Researcher: The target is a bacterial lipoyl-binding domain-containing protein, or one domain of it: MAEEIVEAPMRGRVIRVHVQSGSRVNEGDKICDIEALKLEVPILATVSGTVKTIHVSAGQTVEGGDPLAVIGE

The starting nanobody is: EVQLVESGGGLVQPGRSLTLSCAASGFADSILLDGWYRQAPGKQRELVAAIQGERPGYADSVKGRFTISRDNAKNSIYLQMNSLRPEDTALYYCARYLLLGKTARFVWGQGTQVTVSS

Computed backbone of the complex, before any changes:
Amino acid sequence: MAEEIVEAPMRGRVIRVHVQSGSRVNEGDKICDIEALKLEVPILATVSGTVKTIHVSAGQTVEGGDPLAVIGE
Amino acid sequence: EVQLVESGGGLVQPGRSLTLSCAASGFADSILLDGWYRQAPGKQRELVAAIQGERPGYADSVKGRFTISRDNAKNSIYLQMNSLRPEDTALYYCARYLLLGKTARFVWGQGTQVTVSS
Repeated sequence: MAEEIVEAPMRGRVIRVHVQSGSRVNEGDKICDIEALKLEVPILATVSGTVKTIHVSAGQTVEGGDPLAVIGE
Repeated sequence: EVQLVESGGGLVQPGRSLTLSCAASGFADSILLDGWYRQAPGKQRELVAAIQGERPGYADSVKGRFTISRDNAKNSIYLQMNSLRPEDTALYYCARYLLLGKTARFVWGQGTQVTVSS
């Protein structure tokens, strides 16, 4: 069974995390919001599945390409 | 299939101005963020200006000198760059973070070179 890593699309500061390990998500559901240049950008699930891991918490700075979440079966 | 094409780059002297244009084509269900990134040699790409709806945001290094705008009728994004400095020398990319169906993705232009030099 393949796992999908949801990566940060850009540098930003995590404002909110909307899911936790064990959460069921559908493609397009919000995983978290990040702030860039004082603007809020939603980060969305790339596949449907169960959140296996959340790598970030509110207040954390991420770089583009950093892993945010792992979604599996 | 959204495409972005930048134009307006060039070689200019310090203190001069340039306007960068980004022509967008293709369909998206919504636009989550439009922005201008730049990358100087040996450095990471950085977001310098972004716009969400009518709300702009700027990196501290360009605030007060650069203005981002969007013309929805022309499907175009602009960056007015005033009081240019040698430190602004970089390849400038237009980028759009968009939603198509349930998928959010970045689309990038090819970049336009801005060189500020005596």

How does it sit?

Modeller: The structures and binding effects are presumably reasonable computed guesses, not measurements. Numbering runs sequentially along each chain, without an antibody scheme.

The nanobody covers a largely hydrophobic patch. In CDR1, Leu33 rests against target Met10, Leu39 and Val41, while framework Leu47 meets target Leu37. In CDR2, Gln52 and Arg55 lie against target Leu39, and Gln52 hydrogen-bonds to the backbone of target Glu40. In CDR3, Tyr97 contacts target Pro9 and Val41, and Phe106 covers target Pro9 and Met10. Binder Lys102 leans on target Glu27, to which binder Thr103 hydrogen-bonds.

Researcher: What happens with Leu32Glu, Arg55Ile and Gly57Val in the nanobody?

Modeller: The design is strongly disfavored by the calculation. Arg55 lay against target Leu39, Leu32 grazed target Pro42, and Gly57 grazed target Leu37 and Leu39. No reliable complex emerges, so the changes cannot be judged separately.

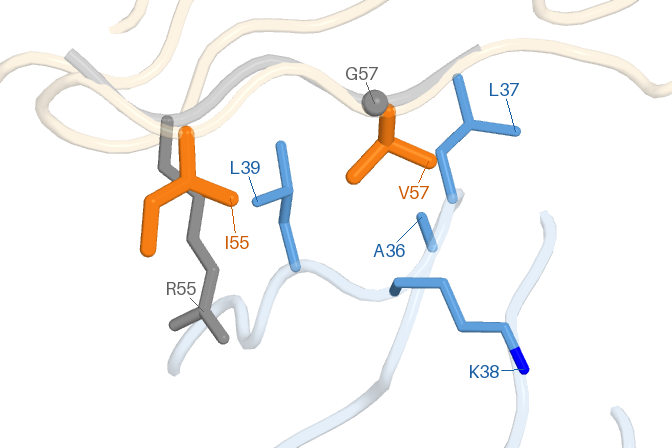
Arg55Ile and Gly57Val are overlaid on the earlier pose near target Leu37 and Leu39, with old side chains gray, new ones orange and target residues blue. Throughout, dashed lines are the polar contacts of just the one model drawn; only those that persist from model to model count as bonds in the text.

Researcher: And Tyr58Met with Phe106Leu?

Modeller: This is a better predicted binder and becomes the best design so far. Position 58 only brushes target Leu37 either way. Leu106 trades phenylalanine's packing against target Pro9 and Met10 for a light touch on Pro9, so these contacts do not explain the gain.

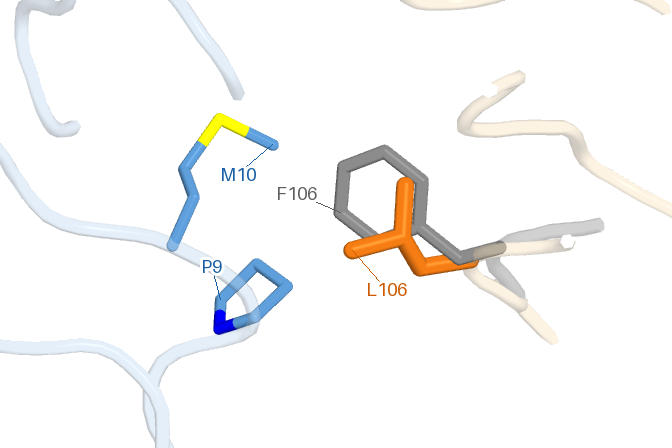
Phe106Leu is shown beside target Pro9 and Met10.

Researcher: What about Leu33Phe, Met58Tyr and Tyr97Glu?

Modeller: Together they are expected to hurt badly. In the best design so far, Tyr97 contacts target Pro9, Met10 and Val41 and hydrogen-bonds to the backbone of target Pro42, while Leu33 shares that patch. Added charge or bulk may disrupt it, but the variant cannot be placed with confidence.

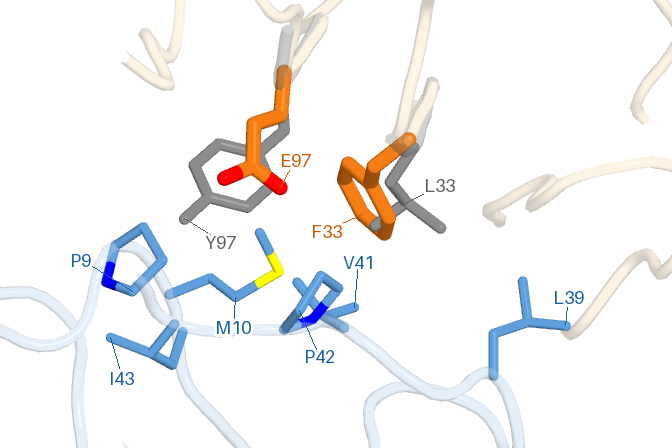
Tyr97Glu and Leu33Phe are overlaid on the earlier pose near target Met10, Val41 and Pro42.

Researcher: How do Gln52His and Arg55Phe fare?

Modeller: They make a much poorer predicted binder. Both original residues pressed against target Leu39 and hydrogen-bonded to the target backbone, Gln52 at Glu40 and Arg55 at Lys38. The rings lose both bonds and merely skim Leu39, suggesting that flexible polar side chains suit this edge.

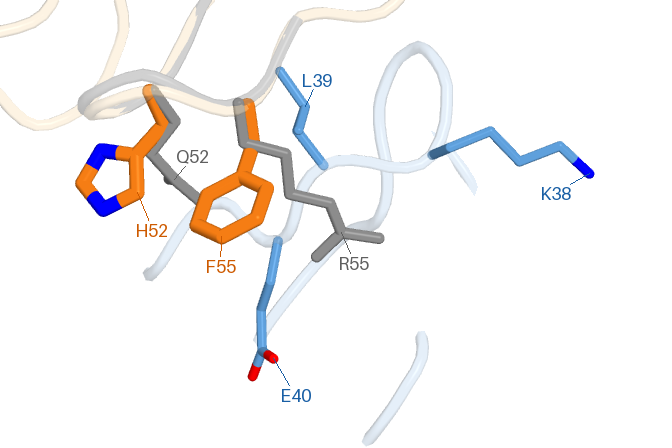
Gln52His and Arg55Phe appear with target Lys38, Leu39 and Glu40.

Researcher: And Ala50Gln, Gln52His and Thr103Glu?

Modeller: The calculation strongly disfavors them and gives no dependable placement. Ala50 sat lightly by target Leu37 and Leu39, where glutamine may not fit. Gln52's backbone bond is also at risk, and Glu103 could repel target Glu27, threonine's former partner.

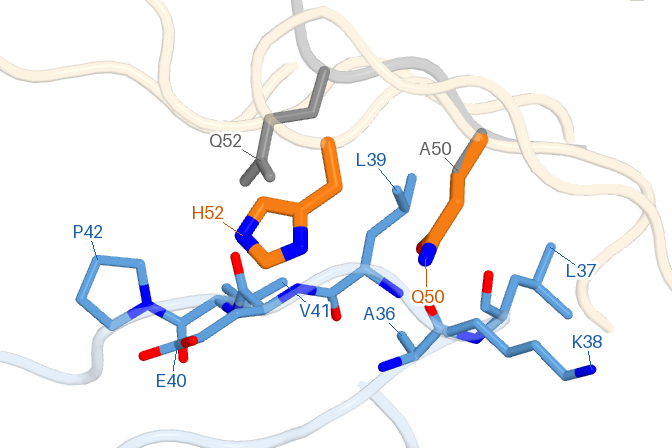
Gln52His and Ala50Gln are overlaid on the earlier pose near target Leu37, Leu39 and Glu40.

Researcher: What do Tyr97Glu and Leu100Arg do?

Modeller: Predicted binding is far poorer, with no clear bound arrangement. Leu100 had no lasting target contact, so losing Tyr97's packing and hydrogen bond seems the likelier cause.

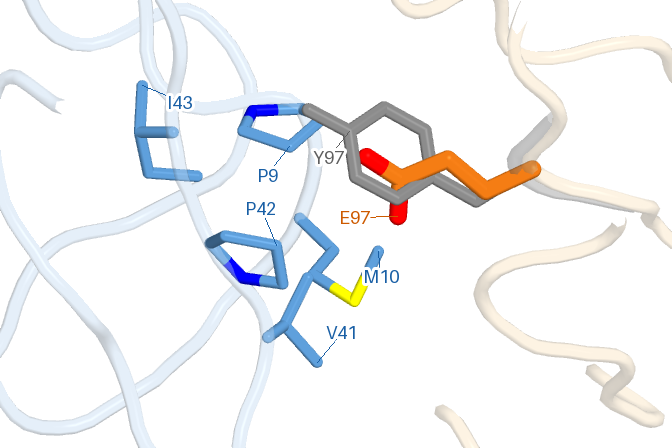
Tyr97Glu is overlaid on the earlier pose near target Pro9, Met10 and Pro42.

Researcher: How about Ala50Asp, Gly57Gln and Thr103Lys?

Modeller: This set is heavily disfavored by the calculation. Lys103 could in principle pair with target Glu27, replacing threonine's hydrogen bond, but no credible complex forms. Larger polar residues at binder positions 50 and 57 may crowd target Leu37 and Leu39.

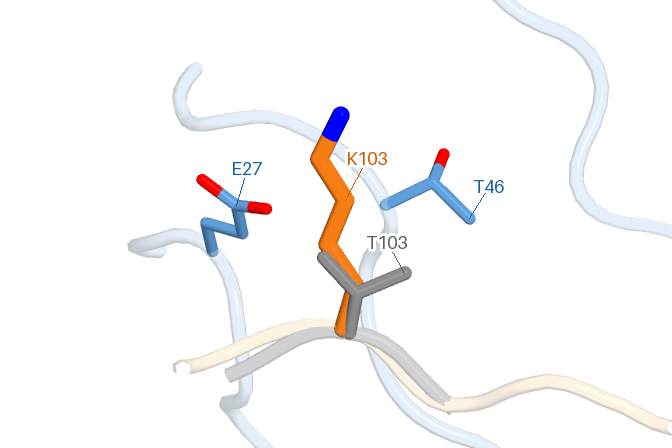
Thr103Lys is overlaid on the earlier pose near target Glu27 and Thr46.

Researcher: And Tyr97Glu alone?

Modeller: It is expected to hurt severely, and by itself leaves the pose uncertain. Glutamate probably cannot replace the ring against target Pro9, Met10 and Val41, where burying a charge is costly, nor donate tyrosine's backbone hydrogen bond. This could account for both earlier designs containing it.

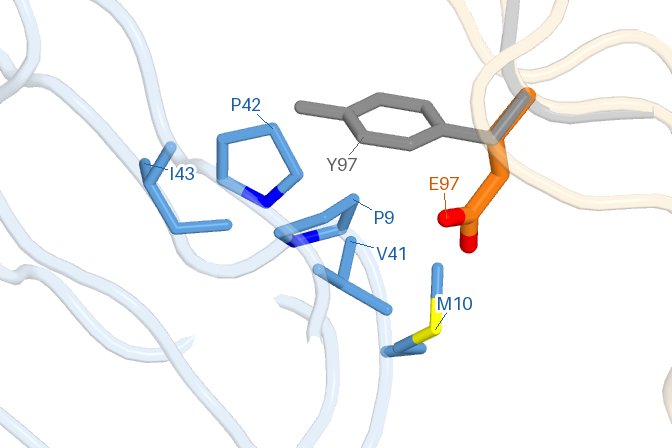
Tyr97Glu is overlaid on the earlier pose beside target Met10, Val41 and Pro42.

Researcher: What does Leu32Tyr do?

Modeller: The calculation favors it, and it is carried forward. Leucine rested on target Pro42, whereas tyrosine spans Val41 too, plausibly covering more hydrophobic surface. Elsewhere, binder Ala104 settles against target Leu44, while binder Thr103 loses its bond to target Glu27.

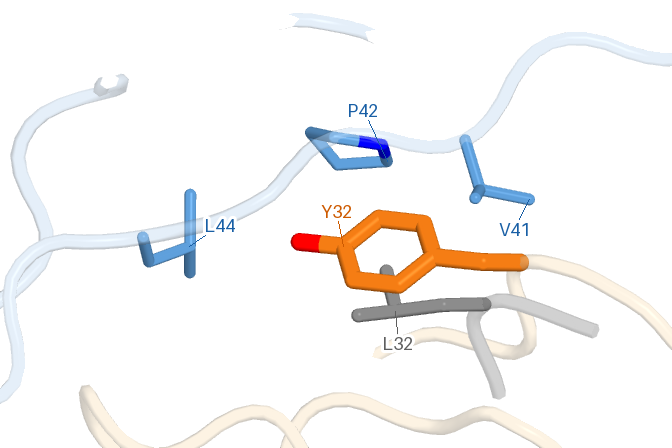
Leu32Tyr is shown with target Val41, Pro42 and Leu44.

Researcher: And Glu54Asp?

Modeller: Predicted binding is essentially unchanged, so it is not kept. Neither acidic side chain makes steady contact with the target.

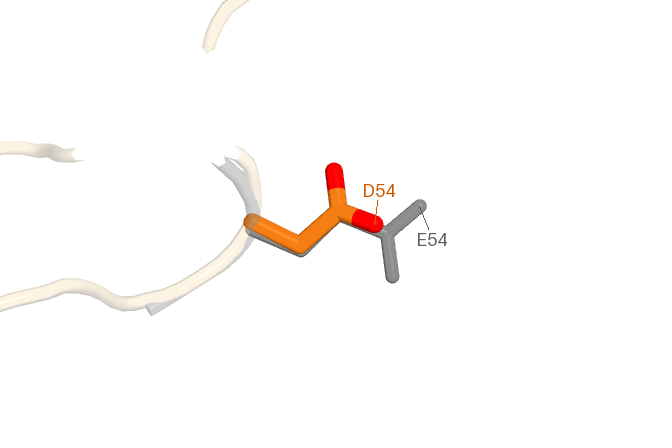
Glu54Asp is shown with no target residue close enough to draw.

Researcher: What about Tyr32Met, Leu33Phe and Leu99Phe?

Modeller: That is a far poorer predicted binder. Phe99 gains packing against target Glu27 and Leu44, but Met32 loses target Val41, and Phe33 loses target Leu39 and Val41, keeping only Met10. Binder Gln52 also loses its packing, and Tyr97 its backbone bond and contact with target Met10. A gain at the rim apparently cannot offset a disturbed center.

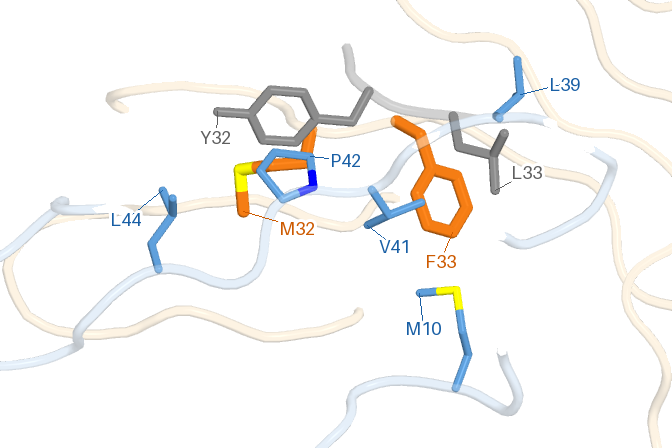
Leu33Phe and Tyr32Met appear with target Met10, Leu39, Val41 and Pro42.

Researcher: And Ile31Val, Tyr97Arg and Leu100Tyr?

Modeller: They are expected to hurt greatly, and the binder finds no convincing position. Of the replaced residues, only Tyr97 had steady contacts, with target Pro9, Met10, Val41 and Pro42. Positive charge may suit that patch no better than negative, though it is not isolated here.

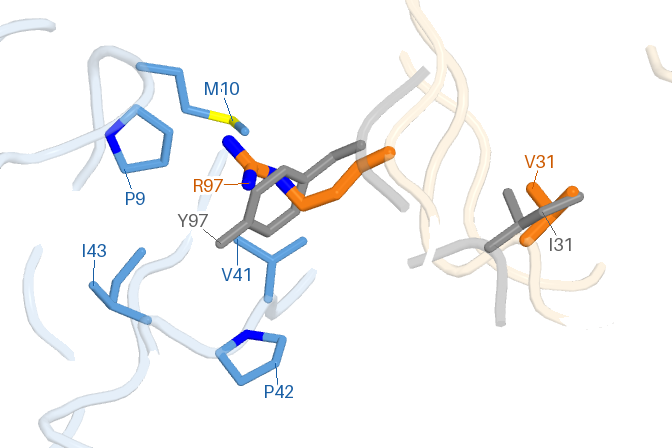
Tyr97Arg and Ile31Val are overlaid on the earlier pose near target Pro9, Val41 and Pro42.

Researcher: How do Met58Tyr and Thr103Met compare?

Modeller: They come out about level in the calculation, so the best design so far stands. Position 58 still brushes target Leu37. Where threonine grazed target Glu27, Met103 lies against it and Thr46, and binder Leu106 closes onto target Pro9. More contact need not improve a prediction.

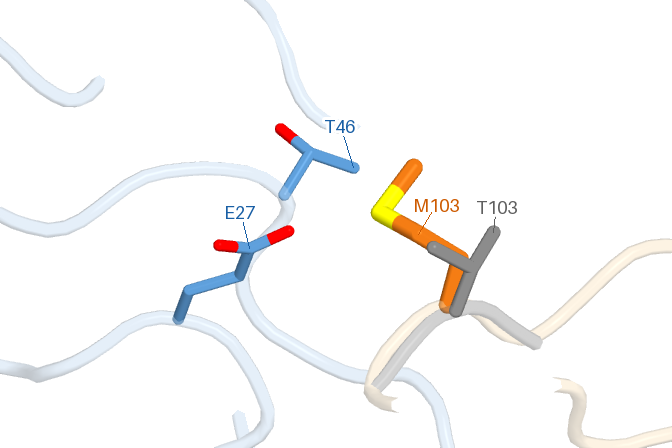
Thr103Met is shown beside target Glu27 and Thr46.

Researcher: And Pro56Thr with Met58Tyr and Thr103Met?

Modeller: This combination is expected to help, and all three are kept. Comparison with the previous design points to Pro56Thr, at least in this setting, although either residue only skims target Leu39. Tyr58 and Met103 touch the target lightly, and binder Leu47 gains target Ala36. Removing proline may let the backbone settle differently.

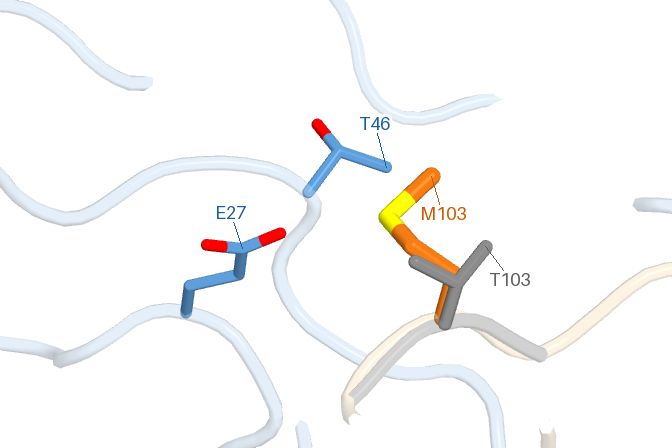
Thr103Met appears with target Glu27 and Thr46.

Researcher: What does Gly57Ile do?

Modeller: It is sharply disfavored by the calculation, with no trustworthy pose. Glycine just grazed target Leu37 and Leu39. A branched side chain may lack room, or the binder's backbone may need glycine's flexibility.

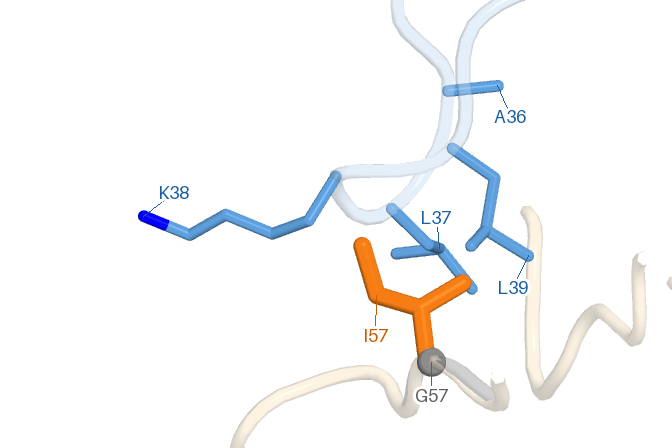
Gly57Ile is overlaid on the earlier pose near target Leu37 and Leu39.

Researcher: What about Tyr32Glu and Gln52Asn?

Modeller: The result is a much poorer predicted binder. Asn52 preserves glutamine's contacts, but Glu32 loses target Val41 and scarcely reaches Pro42, making it the likelier cause. Binder Leu47, Tyr97 and Ala104 lose packing against target Ala36, Pro42 and Leu44 respectively, despite new contacts from binder Leu33 and Leu99.

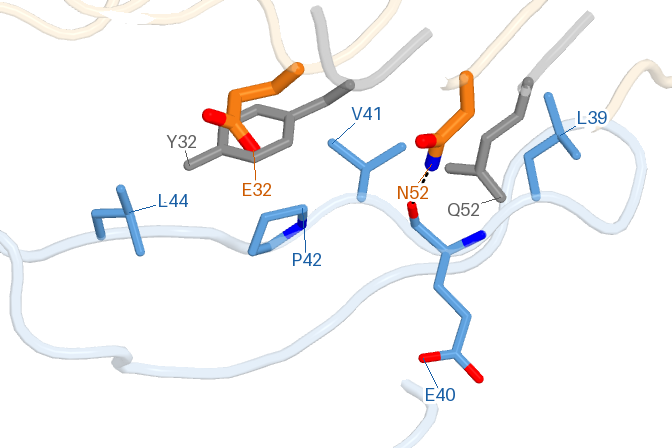
Gln52Asn and Tyr32Glu appear with target Leu39, Glu40, Val41 and Pro42.

Researcher: And Gly57Ile with Tyr97Ile?

Modeller: The pair is expected to hurt substantially. The binder adopts a different pose, with position 57 leaving target Leu37 and Leu39 for Lys30, Pro42 and Leu44. Ile97 keeps only target Val41 and lacks tyrosine's hydrogen bond.

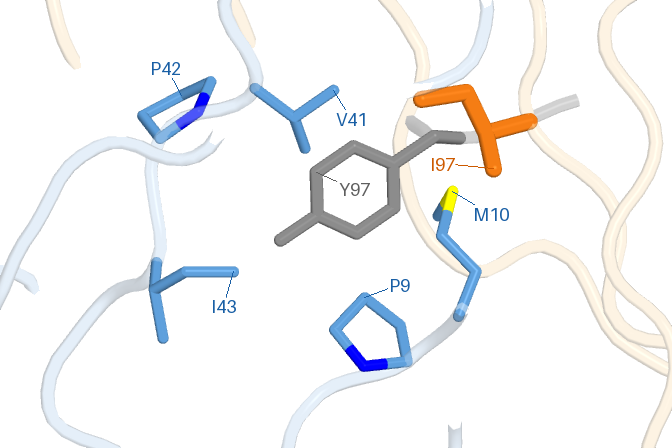
Tyr97Ile is shown with target Pro9, Met10, Val41 and Pro42.

Researcher: Which design is best overall?

Modeller: The one carrying Leu32Tyr, Pro56Thr, Thr103Met and Phe106Leu, with Tyr58 restored. It is a far better predicted binder than the start, with a confidently modelled interface.

Its sequence is: EVQLVESGGGLVQPGRSLTLSCAASGFADSIYLDGWYRQAPGKQRELVAAIQGERTGYADSVKGRFTISRDNAKNSIYLQMNSLRPEDTALYYCARYLLLGKMARLVWGQGTQVTVSS

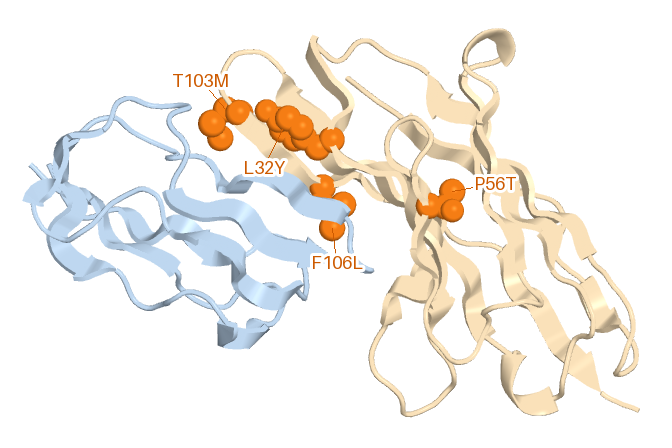
The whole final complex shows the target in pale blue and the binder in pale orange, with side chains that differ from the start as orange spheres.

Researcher: What does this target want from a binder?

Modeller: The predictions favor hydrophobic coverage combined with hydrogen bonds to the target backbone. Binder Tyr97 supplies both, covering target Pro9, Met10, Val41 and Pro42. Around it, they favor tyrosine at 32 over target Val41 and Pro42, and leucines at 33, 47 and 106, though the leucines' individual contributions are not isolated. Flexible hydrogen-bonding side chains appear to suit binder positions 52 and 55, beside target Leu39, with threonine at 56 and glycine at 57.

They argue against glutamate at 97 and isoleucine at 57. Less certainly, because those changes came in groups, they also disfavor other replacements at these two positions, glutamate at 32, larger residues at 50, and rings at 33, 52 or 55.